# Mutating a minibinder against polyhydroxyalkanoic acid synthase

The target is polyhydroxyalkanoic acid synthase from an Alphaproteobacteria bacterium, possibly a single domain of it. Its site is a largely hydrophobic surface of helices and strands, bordered by charged residues. The binder has 63 residues and meets it with two helices. All structures and binding effects here are computed, and none is measured.

Target sequence: MISRLASPPGIKPGGSAIGNPGVSPHMLTTTEPITVTISHKLGRDGAKRRIDEGLASVRTEVGPYVKTLDYAWNDYRLDFRVVAMMQTITGRIEVYDDFVRIDLELPRLLHLLAKTIQGRIENRAAALLGPPKEKS

Starting binder sequence: QSLREIMRELFEEALREFRRRFPGLSPEERRANEISLRIVFLILFNIIRALFGDEEEEEEKEQ

The two are predicted to dock like this:
Amino acid sequence: MISRLASPPGIKPGGSAIGNPGVSPHMLTTTEPITVTISHKLGRDGAKRRIDEGLASVRTEVGPYVKTLDYAWNDYRLDFRVVAMMQTITGRIEVYDDFVRIDLELPRLLHLLAKTIQGRIENRAAALLGPPKEKS
Amino acid sequence: QSLREIMRELFEEALREFRRRFPGLSPEERRANEISLRIVFLILFNIIRALFGDEEEEEEKEQ
């Protein structure tokens, strides 16, 4: 009687099809974000607190260039979106006990530079900070 | 070398590469992309600095 036989009710279209919001594959094929991993010894809550406090500096420094800056925490994940000059930059910061992962998606032309930028950052800043090169 | 200097150098490198790879953009399109690049590096710098405080910027100059 309960969930008998009937398949789920008409299956909410795209109920979990990640595709709903901006489902289009072209968004997902924007290719290579810049990914930076930063090691720390702050603990998850400490790192989150520092990043959250640092958002004030981010807002101040990018403010002259930016039309909108929105962000939201979900537990230890910060999603943010910046719009400037008709271009959108989106990013995600995931906080872990001993490292933070930052992913930034660049506008189309800039995505062609993403690998170069990421490699340089990993060599210079990451080595200076002692990150676990994602040997995973 | 401080985090600020490292990030500035990386930004300048990216800017030179962008200009080299896309020399025929309209002024508006070029400006928009260069501003986006600047925003990206400002975000990265400030988040990394927030995690470590001012130790790199201070004068960890004696490496």

Mutations are always in the binder. Each design is compared with the working design, the best so far.

## F to G at position 22, L to M at 44, I to N at 48

Today's design combines these three mutations. Predicted call: greatly reduces binding. The binder's loop loses its hold on target L109 and L112. Position 44 trades target L104 for V36, and polar N at 48 only grazes target I38, giving up L129. Lost hydrophobic packing is the likely cost, though no single mutation can be blamed.

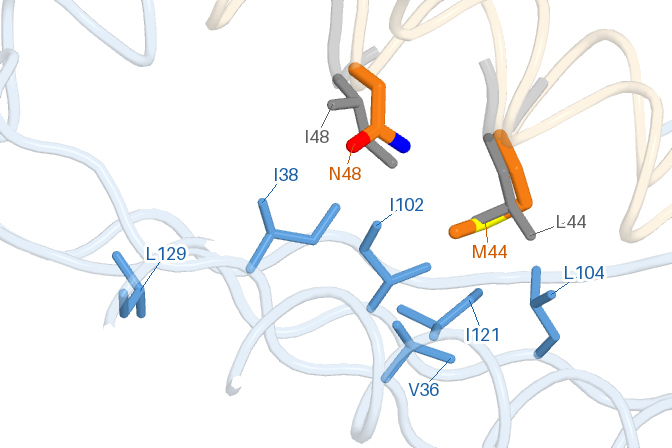
L to M at 44 and I to N at 48 near target I38, I102 and L129, with old side chains gray, new ones orange and target residues blue. In every panel, a dashed line is a polar contact in that particular model; the discussion ignores those that don't recur across predictions.

## L to K at position 42, N to H at 46, A to L at 50

The modelled effect on binding is detrimental. K at 42 keeps target V62 but leaves E61 and Y65. H at 46 shifts from target S57 toward E61, and L at 50 rests on target G54. Binder I39 and I47 also shed hydrophobic contacts, so the cost may be spread out.

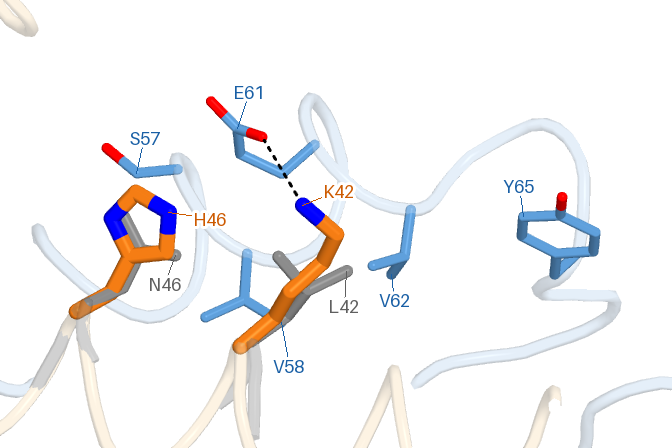
N to H at 46 and L to K at 42, with target S57, V58, E61, V62 and Y65.

## A to R at position 32, R to K at 49, Q to N at 63

Against the target, this set makes for an essentially unchanged binder in the prediction. R at 32 reaches target M85 as well as Q87, while K at 49 drops the salt bridge to target E61. Position 63 stays off the interface. Either these contacts matter little or they cancel.

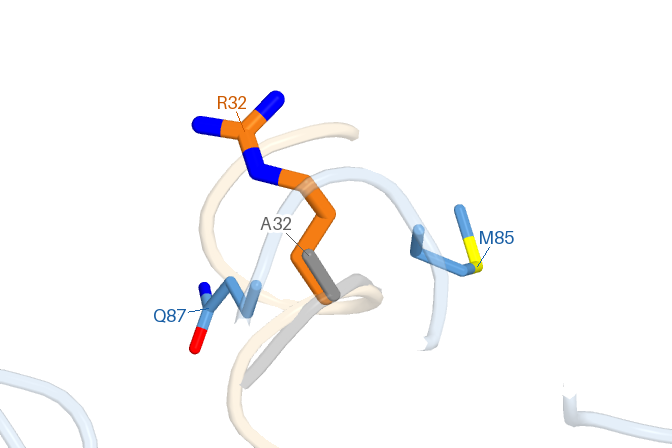
A to R at 32, with target M85 and Q87.

## M to F at position 7, L to I at 10, V to A at 40

Per the model, these mutations probably enhance recognition of the target. F at 7 lies against target I121, where M made no lasting contact. I at 10 keeps target R120, I121 and R124, while A at 40 eases away from target I89 and L106. The added ring and a less crowded helix 2 may both help. All three carry into the working design.

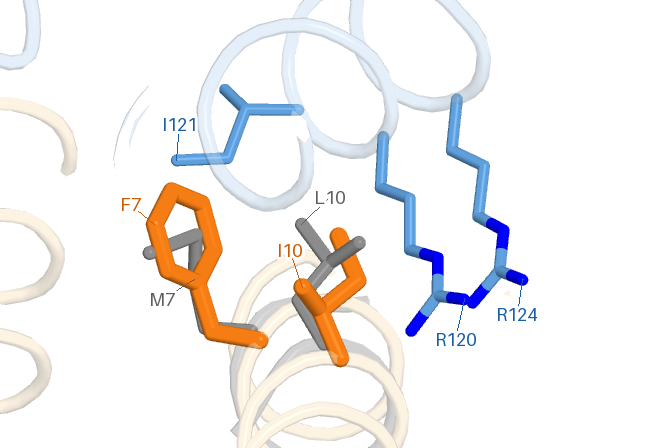
L to I at 10 and M to F at 7, with target R120, I121 and R124.

## E to N at position 17, S to A at 36, I to L at 47

Next comes this trio. Predicted call: does little to binding. N at 17 leaves target L113, and A at 36 touches target Q87 but cannot keep the side-chain hydrogen bond. L at 47 meets the same hydrophobic target residues as I, as suits so similar a side chain.

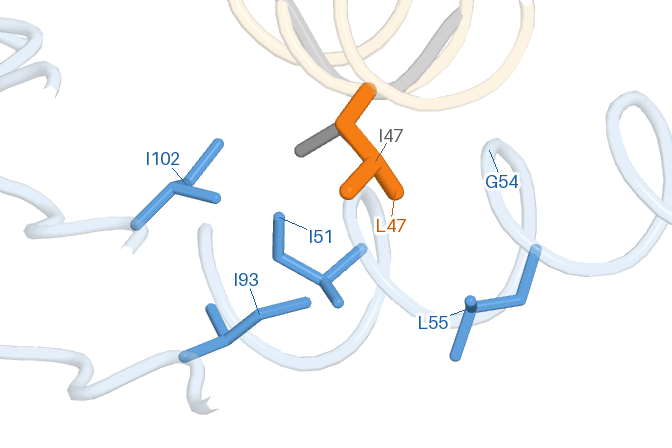
I to L at 47, with target I51, G54, L55, I93 and I102.

## F to L at position 22, I to H at 47

The computed effect on binding is about neutral. L at 22 still covers target L109 and L112, suggesting that a ring is optional there. H at 47 keeps target I51, L55 and I93 and exchanges G54 and I102 for V58, so this pocket seems to accept some polarity.

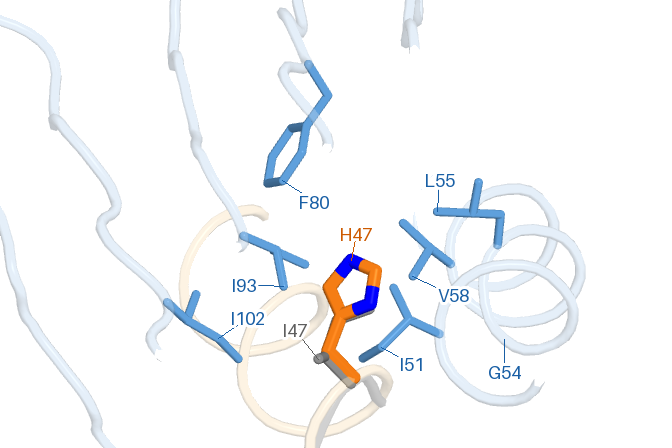
I to H at 47, with target I51, L55, V58, I93 and I102.

## F to I at position 18, R to K at 21

This pair makes for a worse predicted binder. I at 18 retains target L110 and L113. K at 21 leans on target L113 but loses the hydrogen bond R made to the backbone of target L112. That bond, or the fit of a branched side chain at 18, could account for the decline.

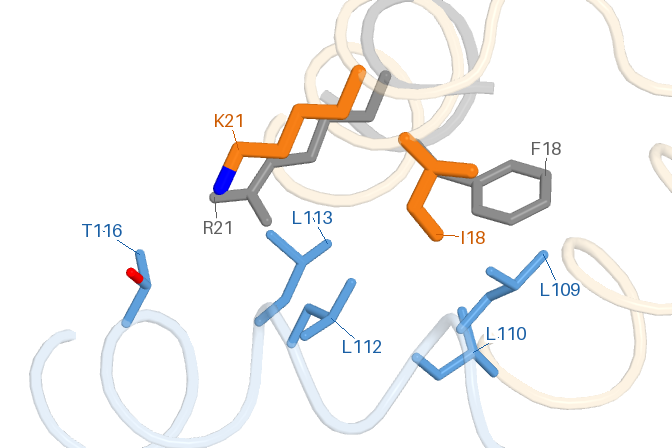
F to I at 18 and R to K at 21, with target L110, L112 and L113.

## L to K at position 42, A to H at 50, D to I at 54

The model suggests these mutations improve recognition of the target. K at 42 now forms a salt bridge with target E61 while staying against V62. H at 50 keeps a backbone hydrogen bond to target R50, adds a hydrogen bond to S57 and lies against E53 and G54. I at 54 makes no stable contact.

Polar partners plausibly suit this edge of the site. The same K appeared in an earlier losing design without the bridge, so its value may depend on its neighbors. All three join the working design.

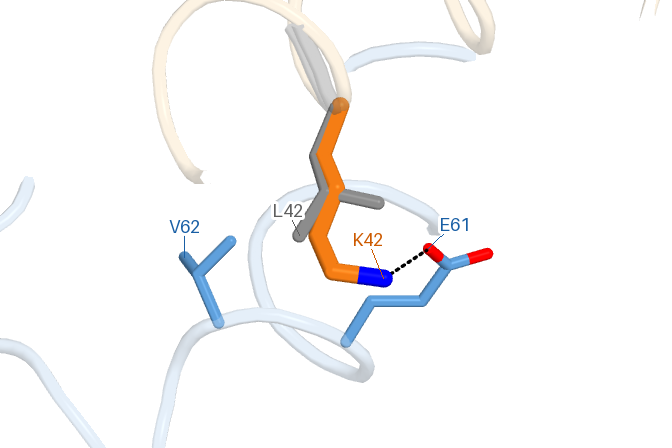
L to K at 42, with target E61 and V62.

## L to E at position 3, F to W at 41

Today brings these two mutations. Predicted call: reduces binding. E at 3 keeps target L128 and pairs with R124, but binder E9 loses its own bridge to that residue. W at 41 gives up the contact F had with target I117, perhaps because the larger ring fits poorly.

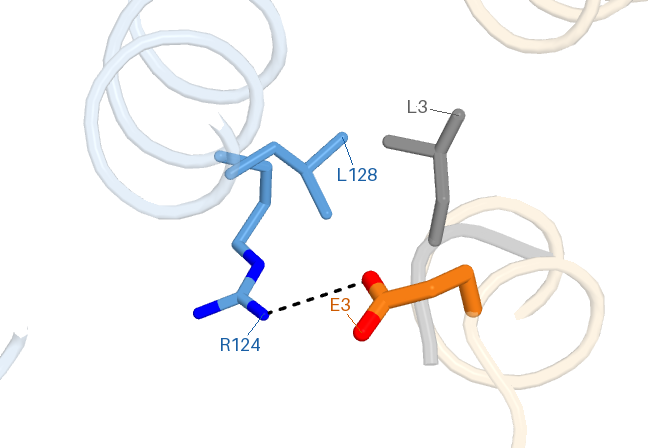
L to E at 3, with target R124 and L128.

## I to L at position 35, F to Q at 52

The predicted effect on binding is favorable. L at 35 meets target Y65 and M85 just as I did. Q at 52 lets go of target L129, keeps I38 and L128, and hydrogen-bonds to the backbones of target S39 and L128. An amide can satisfy backbone groups that a phenyl ring cannot, which may explain the gain, though it is not tested alone. Both enter the working design.

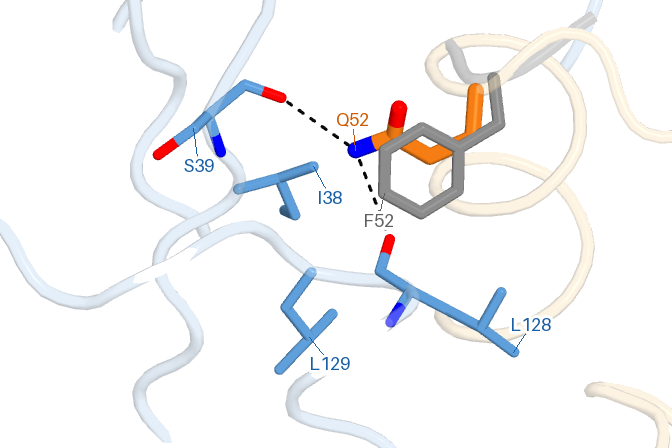
F to Q at 52, with target I38, S39, L128 and L129.

## F to I at position 7, E to D at 13, F to W at 18

Against the target, these mutations make for a weaker binder in the model. I at 7 no longer reaches target I121, and the shorter D at 13 loses salt bridges to target R120 and R124. W at 18 keeps its packing and adds a hydrogen bond to the backbone of target L109, apparently without making up the difference.

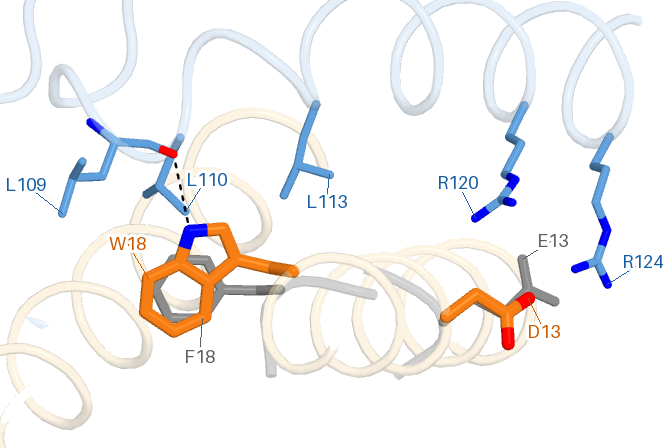
F to W at 18 and E to D at 13, with target L109, L110, L113, R120 and R124.

## E to R at position 13, L to F at 37, I to M at 39

Per the model, this set probably impairs recognition severely. R at 13 puts positive charge beside target R120, replacing two salt bridges. F at 37 spreads onto target L113 and I117, while binder F41 loses I117. M at 39 swaps target I89 for A84. Repulsion and crowding are both plausible causes.

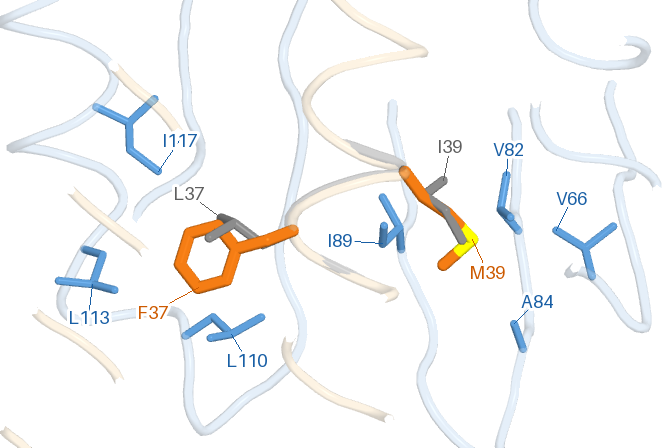
I to M at 39 and L to F at 37, with target A84, I89, L110, L113 and I117.

## A to I at position 14, A to I at 40, R to H at 49

These three are next. Predicted call: weakens binding. I at 14 adds target T116, and I at 40 presses on target I89 and L106. H at 49 loses a hydrogen bond to target S57. Binder S36 and L37 also lose packing, which hints that the extra bulk disturbs how helix 2 sits.

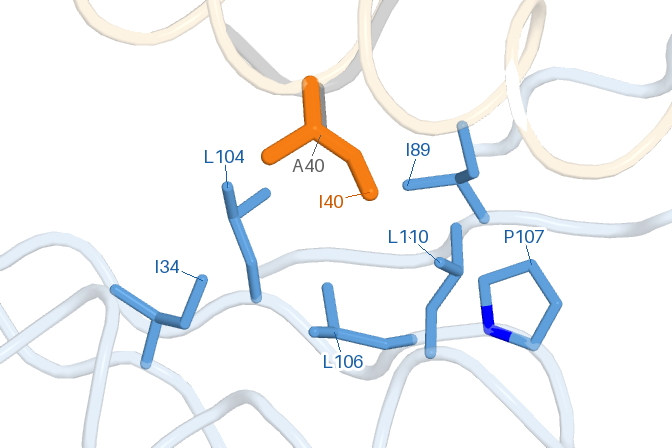
A to I at 40, with target I89, L104 and L106.

## K to R at position 42, I to L at 47

The modelled effect on binding is roughly neutral. R at 42 preserves the salt bridge to target E61, so either positive side chain seems to serve. L at 47 adds target I51, G54 and L55, while binder L44 and R49 each lose a contact.

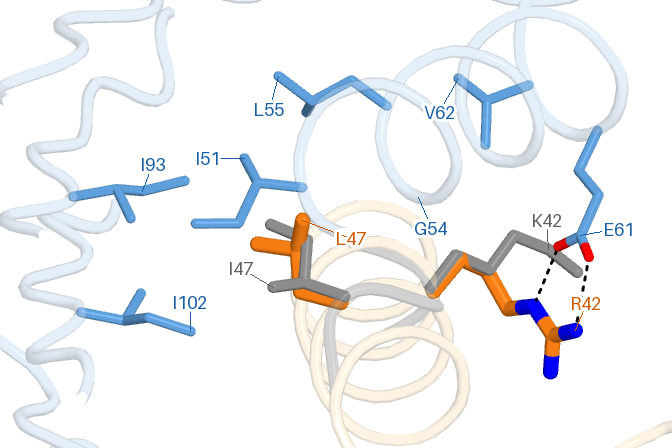
I to L at 47 and K to R at 42, with target I51, L55, E61 and V62.

## E to W at position 13, E to N at 17

This pair makes for a binder of about the same predicted strength. Both positions lose their salt bridges to the target's arginines. W at 13 instead lies against target T116 and R120, and binder E9 pairs with target R124. Those contacts may compensate, so the original bridges appear replaceable.

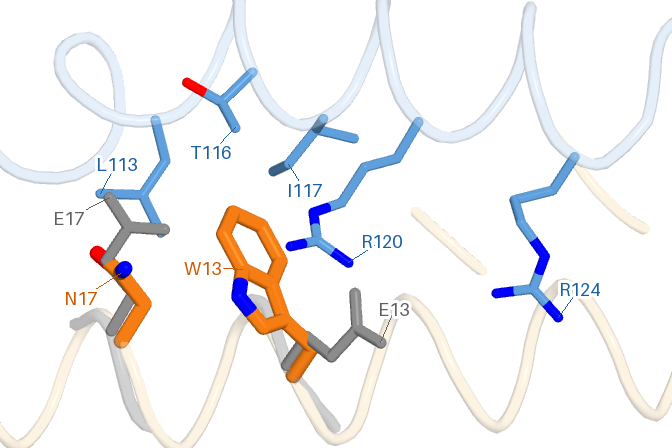
E to W at 13 and E to N at 17, with target L113, T116, R120 and R124.

## F to M at position 18, R to K at 31

Per the model, these mutations probably leave recognition intact. M at 18 holds target L110 but not L113, suggesting that the second contact is dispensable. Position 31 only brushes target M85 with either side chain.

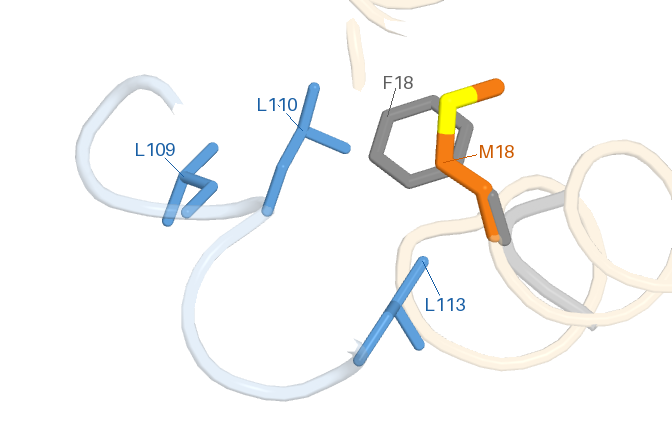
F to M at 18, with target L109, L110 and L113.

## F to Y at position 18, L to G at 44

Today's design pairs these mutations. Predicted call: reduces binding. Y at 18 keeps only target L110, as M did without penalty. G at 44 abandons target I102 and L104 and tends to destabilize helices, making it the likelier cause, though the added hydroxyl at 18 could contribute.

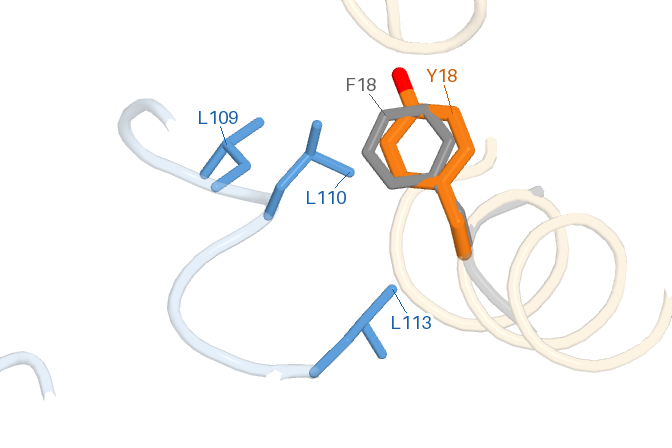
F to Y at 18, with target L109, L110 and L113.

## The final design

The best design is the one formed when L at 35 and Q at 52 join the earlier retained mutations: F at 7, I at 10, A at 40, K at 42, H at 50 and I at 54. It is predicted to bind far better than the start, with a confidently modelled interface.

Final binder sequence: QSLREIFREIFEEALREFRRRFPGLSPEERRANELSLRIAFKILFNIIRHLQGIEEEEEEKEQ

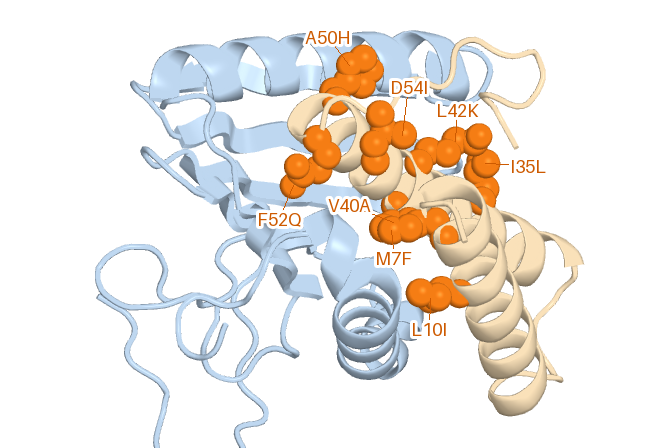
The final complex, with the target pale blue, the binder pale orange and side chains that differ from the start as orange spheres.

## What this target wants

The predictions favor a hydrophobic core on helix 2, with binder I39, I43, L44, I48 and L51 against the target's strands and flanking helices, F41 on target I117, and a small residue at 40. Binder F7 and I10 cover target I121, while F or M at 18 and F or L at 22 cover the target's leucine patch around L110. Position 47 tolerates I, L or H.

At the edges, they favor K or R at binder position 42 for target E61, H at 50 for target S57, and Q at 52 for the target backbone. Position 13 accepts E or W.

The predictions argue against positive charge at 13, glycine at 22 or 44, a polar residue at 48, and extra bulk at 37, 40 or 41. These preferences are all inferred from mutations made in groups.